Fitting a nanobody to endo alpha-1,4 polygalactosaminidase

A tyrosine stood on a short helix, with a valine on one side and two acidic residues on the other. That was the landmark of our site on the target, endo alpha-1,4 polygalactosaminidase from Actinomycetes. Every structure and binding outcome here came from a predictive model, and none was measured.

The target sequence: MRVGRSAVEADNPDSYTRSGGRLTESQALAFATLLTARAHRSGLAIGQKNGADLAAAGKRTVGFDFAVVEECQVYDECAAYTDVYGRQVYEIEYTDNGRSAYAEACAAQGRSISVTLRDRDVVPRGAAGYVNRHC

The starting nanobody: QVQLVESGGGLVRPGGSLRLSCAASGSFSKLKPMGWYRQAPGKQRELVARIGKNGKTMYADSVKGRFTISRDNAKNAVYLQMNSLKPEDTAVYYCNAREGKWRREEYWGQGTQVTVSS

A model of the two together, with the target as the first chain:
Amino acid sequence: MRVGRSAVEADNPDSYTRSGGRLTESQALAFATLLTARAHRSGLAIGQKNGADLAAAGKRTVGFDFAVVEECQVYDECAAYTDVYGRQVYEIEYTDNGRSAYAEACAAQGRSISVTLRDRDVVPRGAAGYVNRHC
Amino acid sequence: QVQLVESGGGLVRPGGSLRLSCAASGSFSKLKPMGWYRQAPGKQRELVARIGKNGKTMYADSVKGRFTISRDNAKNAVYLQMNSLKPEDTAVYYCNAREGKWRREEYWGQGTQVTVSS
Repeated sequence: MRVGRSAVEADNPDSYTRSGGRLTESQALAFATLLTARAHRSGLAIGQKNGADLAAAGKRTVGFDFAVVEECQVYDECAAYTDVYGRQVYEIEYTDNGRSAYAEACAAQGRSISVTLRDRDVVPRGAAGYVNRHC
Repeated sequence: QVQLVESGGGLVRPGGSLRLSCAASGSFSKLKPMGWYRQAPGKQRELVARIGKNGKTMYADSVKGRFTISRDNAKNAVYLQMNSLKPEDTAVYYCNAREGKWRREEYWGQGTQVTVSS
């Protein structure tokens, strides 16, 4: 039996940081905790998007189940996520960062986590410039 | 908010050298990758070189062996030494820097012209 996993991705709270950048990290984490509680009550997994410096708090305190991370190879942050989430890290790299960034990411962690290469503009399949590769 | 200020562009003969500099100023947490892109008229902007906070470098194939990127973390500055310049290197060169946050933040300089011509 194949069971699909229902999951959501919390794009952490632009609306909270837009109040002049003075919202505390504590307030952002408290809001994220409300989101994870709601998702879990609905039987959904929920992941953090980016936020390498807060990965430990994200898993331990907020309750995120996985991480979706953009360009951690380019930022040299992939270990910050994998040390916390293990194999539940989903890495996205973009074509405009040079050809070797994706190749290096695949060599470094492609056997343990999902690594996807996309075009920067994330155009639909069939549109000019579409790229979607995995290792 | 971060501002990137480039300098060092100019006109040079083929085979010559230029050194580009870029300094970041303003309010930021930590700049992680810094680098240089270039755009020639009618072409797409392309990565030239990137350097991570820990000094790890990446170069476009077209510039390997001729260009060297370096950074000064204390000054939040990045440099591009360009040797053995060719007419094909003619472009506007843009400094780029990125922060590691919940969301990615990416900053661009205004660009500095490099012209390689006899």

With each chain numbered sequentially, our tyrosine was the target's Tyr75. The binder's CDR1 and CDR3 lay against it, while CDR2 reached the neighbouring target residues Val74 and Asp76. Each mutant was built on the best design so far, which I'll call the reference.

We began with arginine in place of Lys32 in CDR1 and isoleucine in place of Arg104 in CDR3. This mutant ranked worse. Lys32 had formed salt bridges with the target's Asp53 and Glu77, and both original residues had rested on its Tyr75. No reliable pose emerged, so I can't say what the replacements touched.

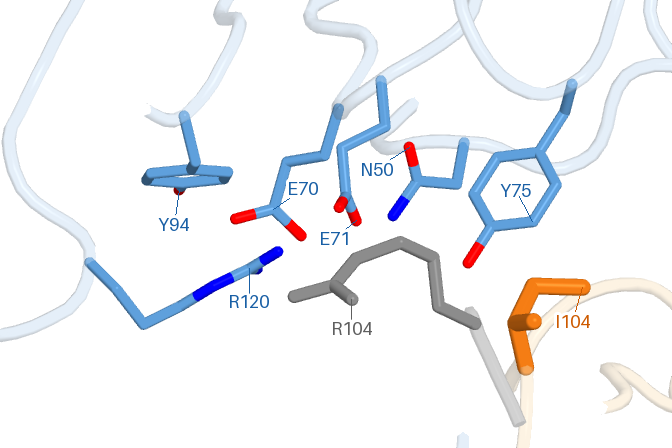
Isoleucine in place of Arg104 near the target's Glu70, Glu71 and Tyr75, with the old side chain gray, the new one orange and target residues blue. Here and below, any dashes link polar atoms that lie close in one sampled model; the text goes by what most predictions agree on, which may be fewer bonds.

Next came leucine in place of Pro33, tryptophan in place of Asn54, glutamine in place of Met58 and aspartate in place of Arg103. The mutant underperformed in silico. Leucine kept proline's packing, but tryptophan lost a hydrogen bond to the target's Asp76, and aspartate lost a salt bridge to its Asp14. Glutamine traded packing on the target's Ser100 and Ala101 for a hydrogen bond to its Asn97 backbone. The binder moved, and no single mutation could be blamed.

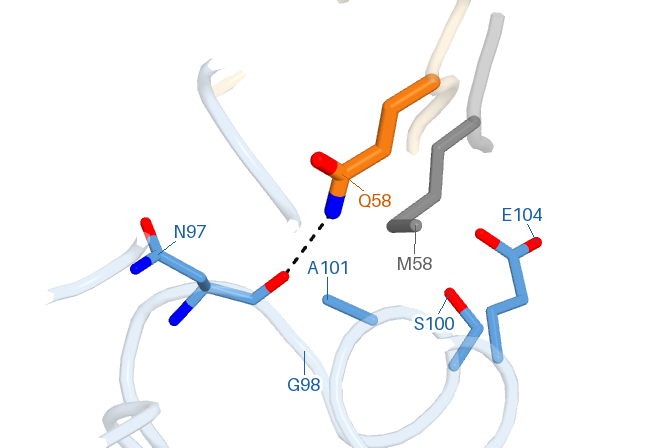
Glutamine in place of Met58, with the target's Asn97, Ser100 and Ala101.

Glutamine in place of Trp102, in CDR3, was predicted to diminish binding. The tryptophan had nestled among target residues including Leu29, Gly51, Leu54 and Phe64. Glutamine only grazed the target's Asn12, and the pose changed. That partly greasy patch probably needed a large hydrophobic partner.

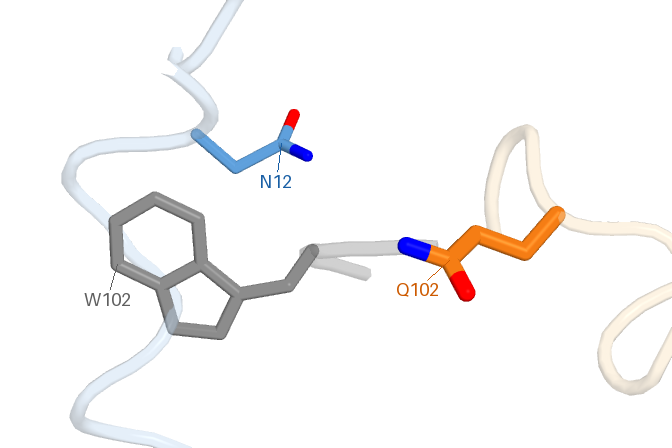
Glutamine in place of Trp102 near the target's Asn12, with the old binder overlaid on the new pose.

With threonine in place of Arg98 and proline in place of Arg104, the modelled interface deteriorated sharply. Arg98, in CDR3, had paired with the target's Glu71, hydrogen-bonded to its Asn97 and lain against its Tyr75. The mutant could not be placed with confidence. Threonine presumably lacked the reach, and proline may have distorted the loop.

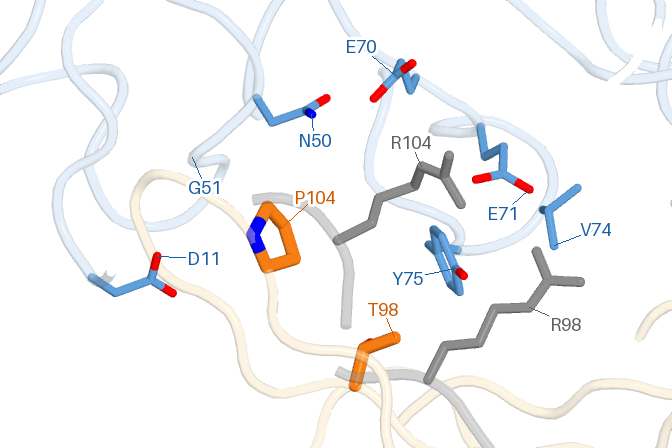
Threonine in place of Arg98 and proline in place of Arg104, near the target's Glu70, Glu71 and Tyr75.

Arginine in place of Lys32, together with lysine in place of Arg104, scored below the reference. Arg32 kept the salt bridge to the target's Asp53 but lost its Glu77 and Tyr75. Lys104 left that tyrosine for the target's Glu70 and Glu71, and the binder shifted. Preserving charge was apparently not enough.

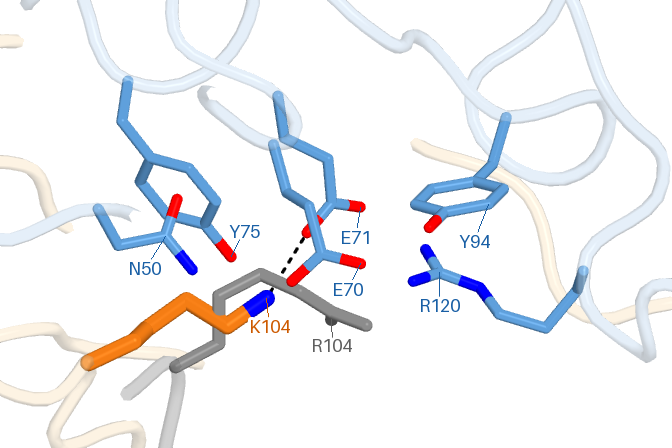
Lysine in place of Arg104, with the target's Glu70, Glu71 and Tyr75.

Serine in place of Gly100, in CDR3, was predicted to boost binding. The glycine had hardly met the target, whereas serine packed against the target's Tyr75 and hydrogen-bonded to its Glu77. A small hydroxyl-bearing side chain seemed to suit the gap, and this mutant became the reference.

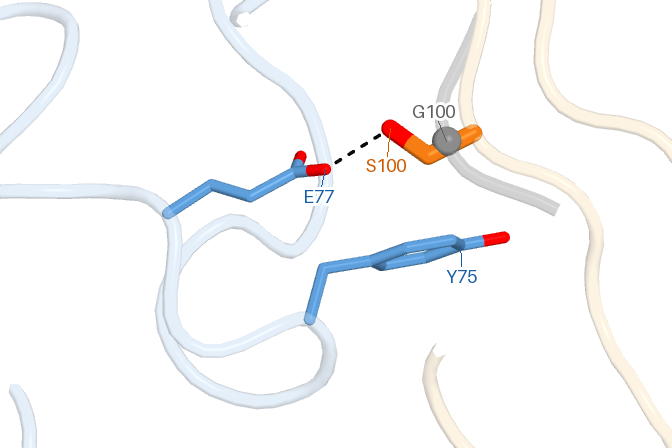
Serine in place of Gly100, beside the target's Tyr75 and Glu77.

Glycine in place of Met58 and phenylalanine in place of Trp102 left the ranking about level. Glycine gave up methionine's packing on the target's Ser100 and Ala101. Phenylalanine still lay against the target's Pro13 and Leu54, suggesting that a smaller ring could serve there. The two effects may have cancelled, and the reference stayed.

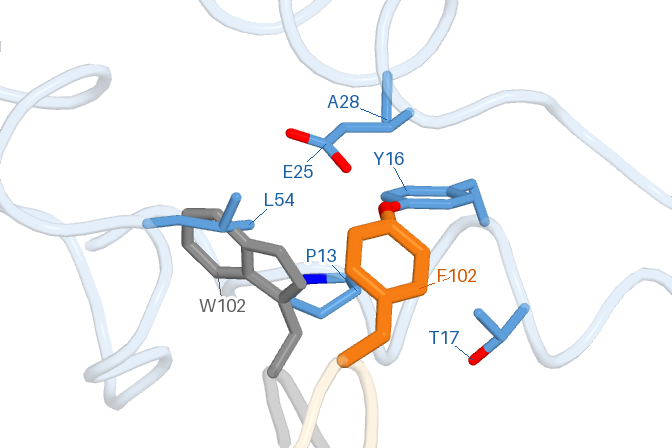
Phenylalanine in place of Trp102 near the target's Pro13, Tyr16 and Leu54, with the old binder overlaid on the new pose.

Then came glycine in place of Lys101 and aspartate in place of Arg103, both in CDR3. This mutant outperformed the reference in silico and replaced it. Lys101 had made a backbone hydrogen bond to the target's Gly51, while Arg103 had touched its Asp14 but sat close to its positively charged Arg18. Both new residues made only faint contact. Relief of charge repulsion or a more flexible loop may have helped, though the contacts didn't settle it.

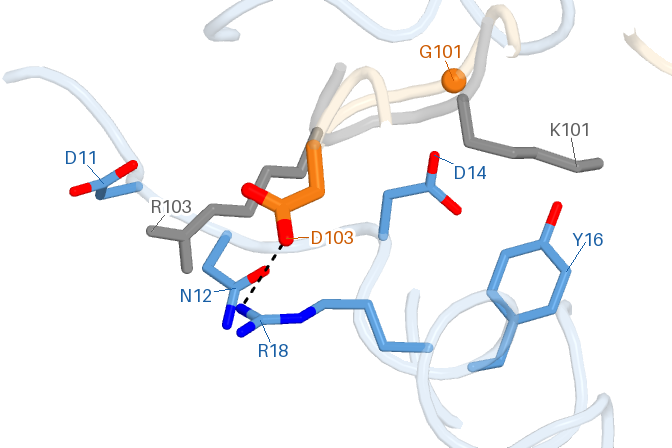
Glycine in place of Lys101 and aspartate in place of Arg103, near the target's Asp14 and Arg18.

In CDR2, valine in place of Gly52 and arginine in place of Lys53 ranked worse. Neither original residue had held a lasting contact, and only the valine gained one, against the target's Asp76. The binder's Lys56 also switched its salt bridge from the target's Glu104 to that aspartate. These changes offered no clear explanation.

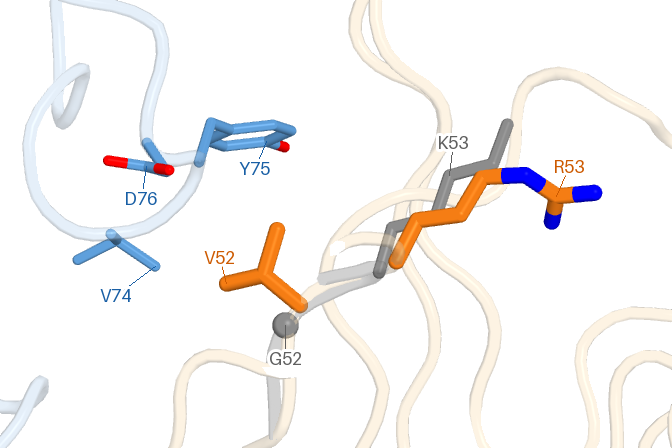
Valine in place of Gly52 and arginine in place of Lys53, near the target's Val74, Tyr75 and Asp76.

Glycine in place of Pro33, with aspartate in place of Glu99, scored far below the reference. The CDR1 proline had sat against the target's Val74 and Tyr75, but glycine barely reached the tyrosine, and the binder moved. Glu99 had only brushed the target, and aspartate made no stable contact. Losing proline's nonpolar ring was the likelier cause, though it wasn't tested alone.

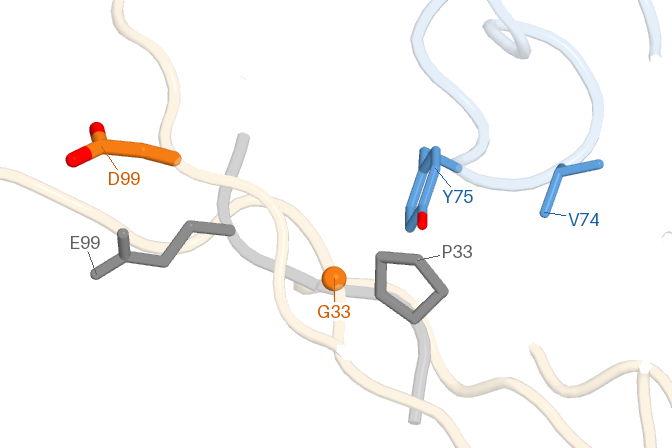
Glycine in place of Pro33 and aspartate in place of Glu99, near the target's Val74 and Tyr75.

Asparagine in place of Arg104 was predicted to diminish binding greatly. In this reference, the arginine had packed against the target's Asn50, Glu70 and Tyr75, forming salt bridges with its Glu70 and Glu71. Asparagine kept only the Asn50 contact, and the pose shifted. It was probably too short to reach the tyrosine.

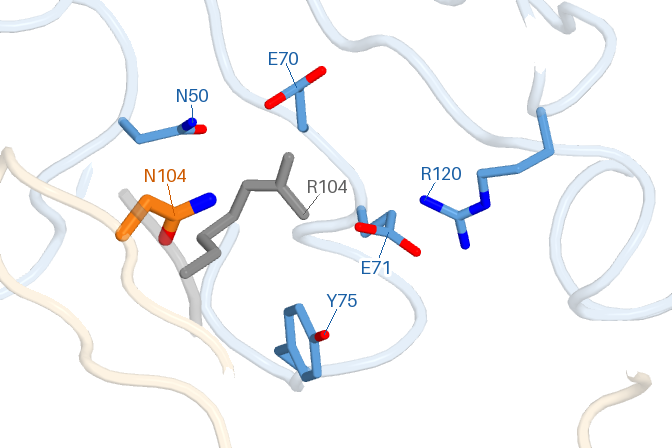
Asparagine in place of Arg104, with the target's Asn50, Glu70, Glu71 and Tyr75.

Serine in place of Arg50 and leucine in place of Glu99 ranked far worse. Arg50, in CDR2, had stretched across the target's Val74 to hydrogen-bond with its Asn97 backbone. Serine bonded to the Val74 backbone instead, leucine found no partner, and the binder was displaced. Arginine's length may have mattered, although Glu99 changed too.

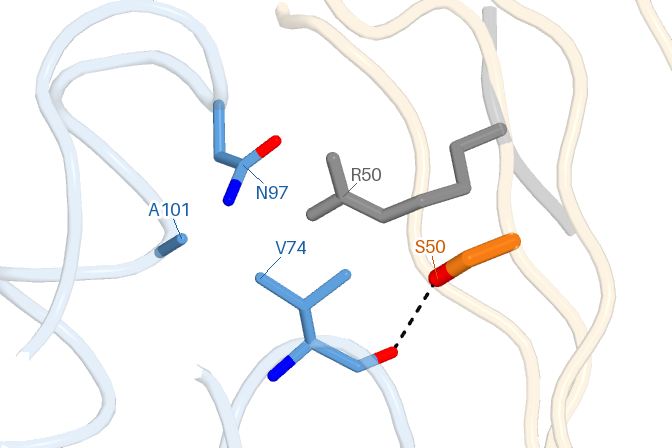
Serine in place of Arg50, with the target's Val74 and Asn97.

Another mutant combined valine in place of Gly52, threonine in place of Asn54, isoleucine in place of Thr57 and phenylalanine in place of Trp102. The modelled interface improved, and this became the reference. Threonine preserved the hydrogen bond to the target's Asp76, valine skimmed the same area, and position 57 stayed out of contact. Phenylalanine lost tryptophan's hydrogen bonds but packed against the target's Pro13, Asp14, Asn50, Gly51 and Leu54. The binder's Lys56 also gained a hydrogen bond to the target's Gln73 backbone. The credit belonged to the combination.

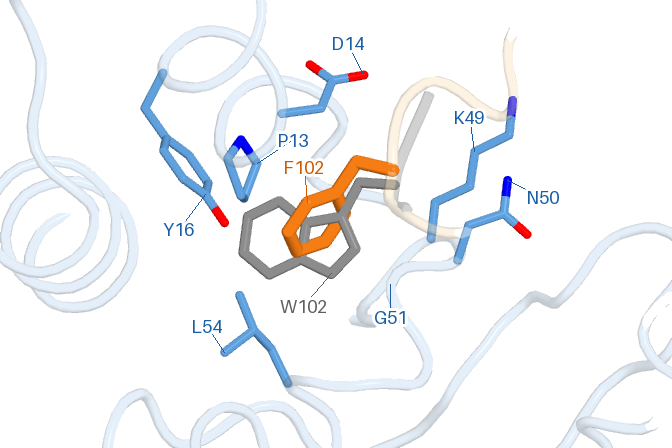
Phenylalanine in place of Trp102, among the target's Pro13, Asp14, Asn50, Gly51 and Leu54.

Isoleucine in place of Lys32 and isoleucine in place of Glu105 underperformed by a wide margin in silico. Lysine had lain along the target's Tyr75 and paired with its Glu77, which a branched, uncharged side chain failed to reproduce. Position 105, in CDR3, had no lasting contact before or after. The pose changed as well.

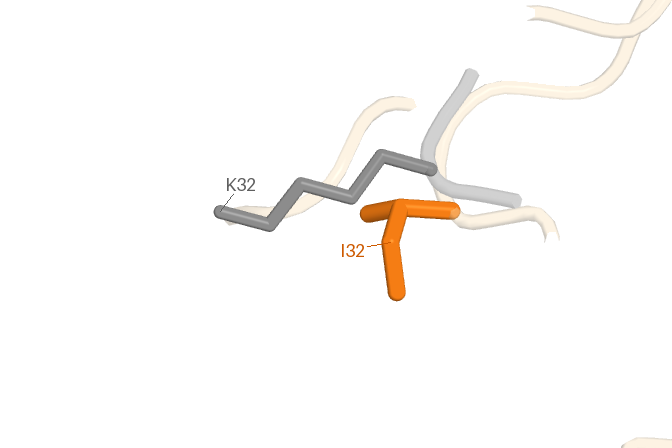
Isoleucine in place of Lys32, with the old binder overlaid on the new pose and no target residue near enough to draw.

Methionine in place of Arg98 scored far below the reference. It still touched the target's Tyr75, but the salt bridge to its Glu71 and the hydrogen bond to its Asn97 were gone, and the binder shifted. Arginine's charged, hydrogen-bonding tip seemed valuable even with the target's Arg120 nearby.

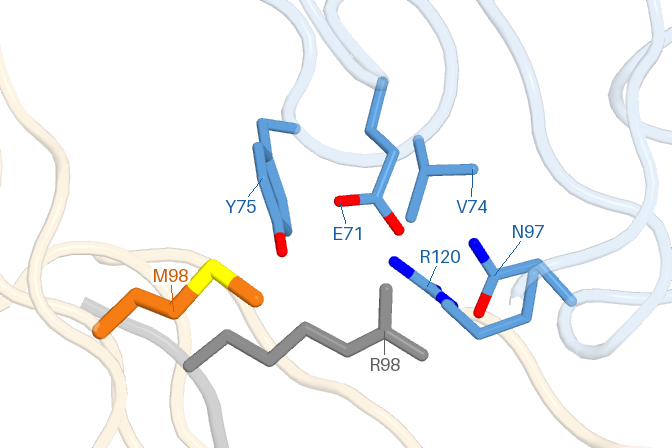
Methionine in place of Arg98, with the target's Glu71, Tyr75, Asn97 and Arg120.

Isoleucine in place of Glu105, on its own, ranked about the same and was not kept. Neither residue engaged the target. That pointed to the loss of Lys32 as the cause of the earlier pair's large drop.

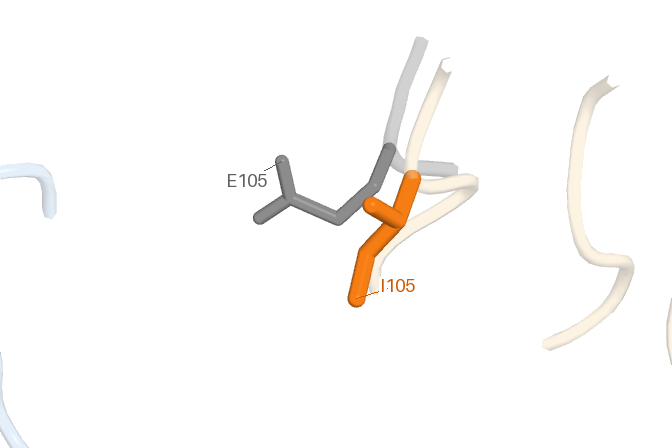
Isoleucine in place of Glu105, with no target residue near enough to draw.

Histidine in place of Arg104 left predicted binding essentially unchanged, so the arginine stayed. Histidine gave up the salt bridges to the target's Glu70 and Glu71 and the nearby like charge of its Arg120, yet still packed against its Glu70 and Tyr75. Set beside asparagine, this suggested that a flat group reaching the tyrosine mattered more than charge.

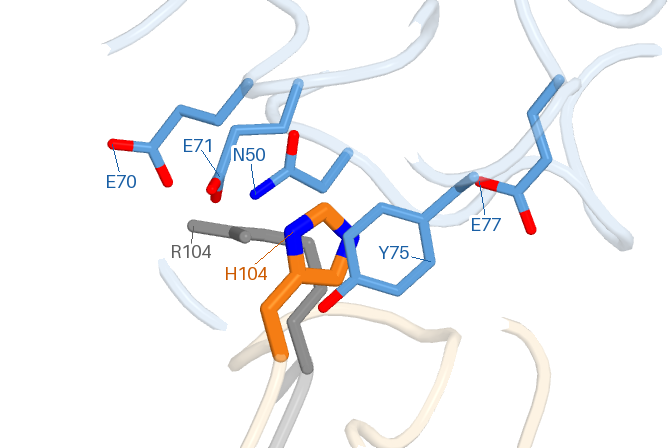
Histidine in place of Arg104, with the target's Asn50, Glu70 and Tyr75.

The best design overall therefore carried Val52, Thr54, Ile57, Ser100, Gly101, Phe102 and Asp103. It ranked far better than the start, with a confidently predicted interface in which Asp103 now paired with the target's Arg18.

Its sequence: QVQLVESGGGLVRPGGSLRLSCAASGSFSKLKPMGWYRQAPGKQRELVARIVKTGKIMYADSVKGRFTISRDNAKNAVYLQMNSLKPEDTAVYYCNARESGFDREEYWGQGTQVTVSS

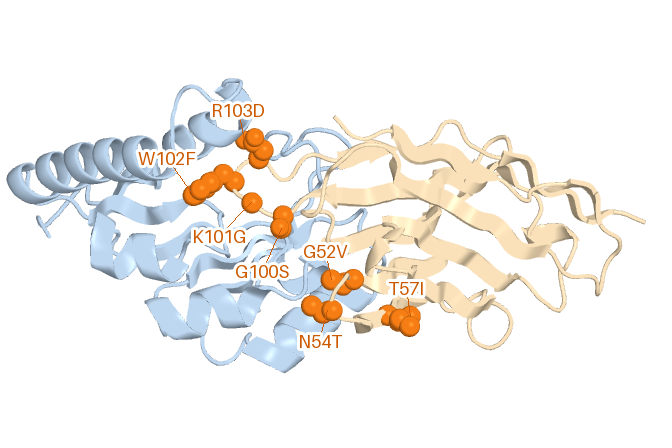
The final complex, with the target pale blue, the binder pale orange and side chains that differ from the start as orange spheres.

So what did this target want? The predictions favored surrounding its Tyr75 with the binder's Lys32, Pro33, Arg98, Ser100 and a flat side chain, arginine or histidine, at 104. They favored lysine at 32 for the target's Glu77, and arginine at 98 for its Glu71 and Asn97. At binder position 102, they favored an aromatic ring against the target's Leu54. With less certainty, because these positions changed only in company, they favored a long Arg50 over the target's Val74, a small hydrogen-bonding residue at 54 for its Asp76, and glycine and aspartate at 101 and 103.

The changes to avoid, by the same predictions, were hydrophobic replacements for the charges at 32 and 98, glutamine at 102, and a short side chain at 104 that left the target's tyrosine uncovered.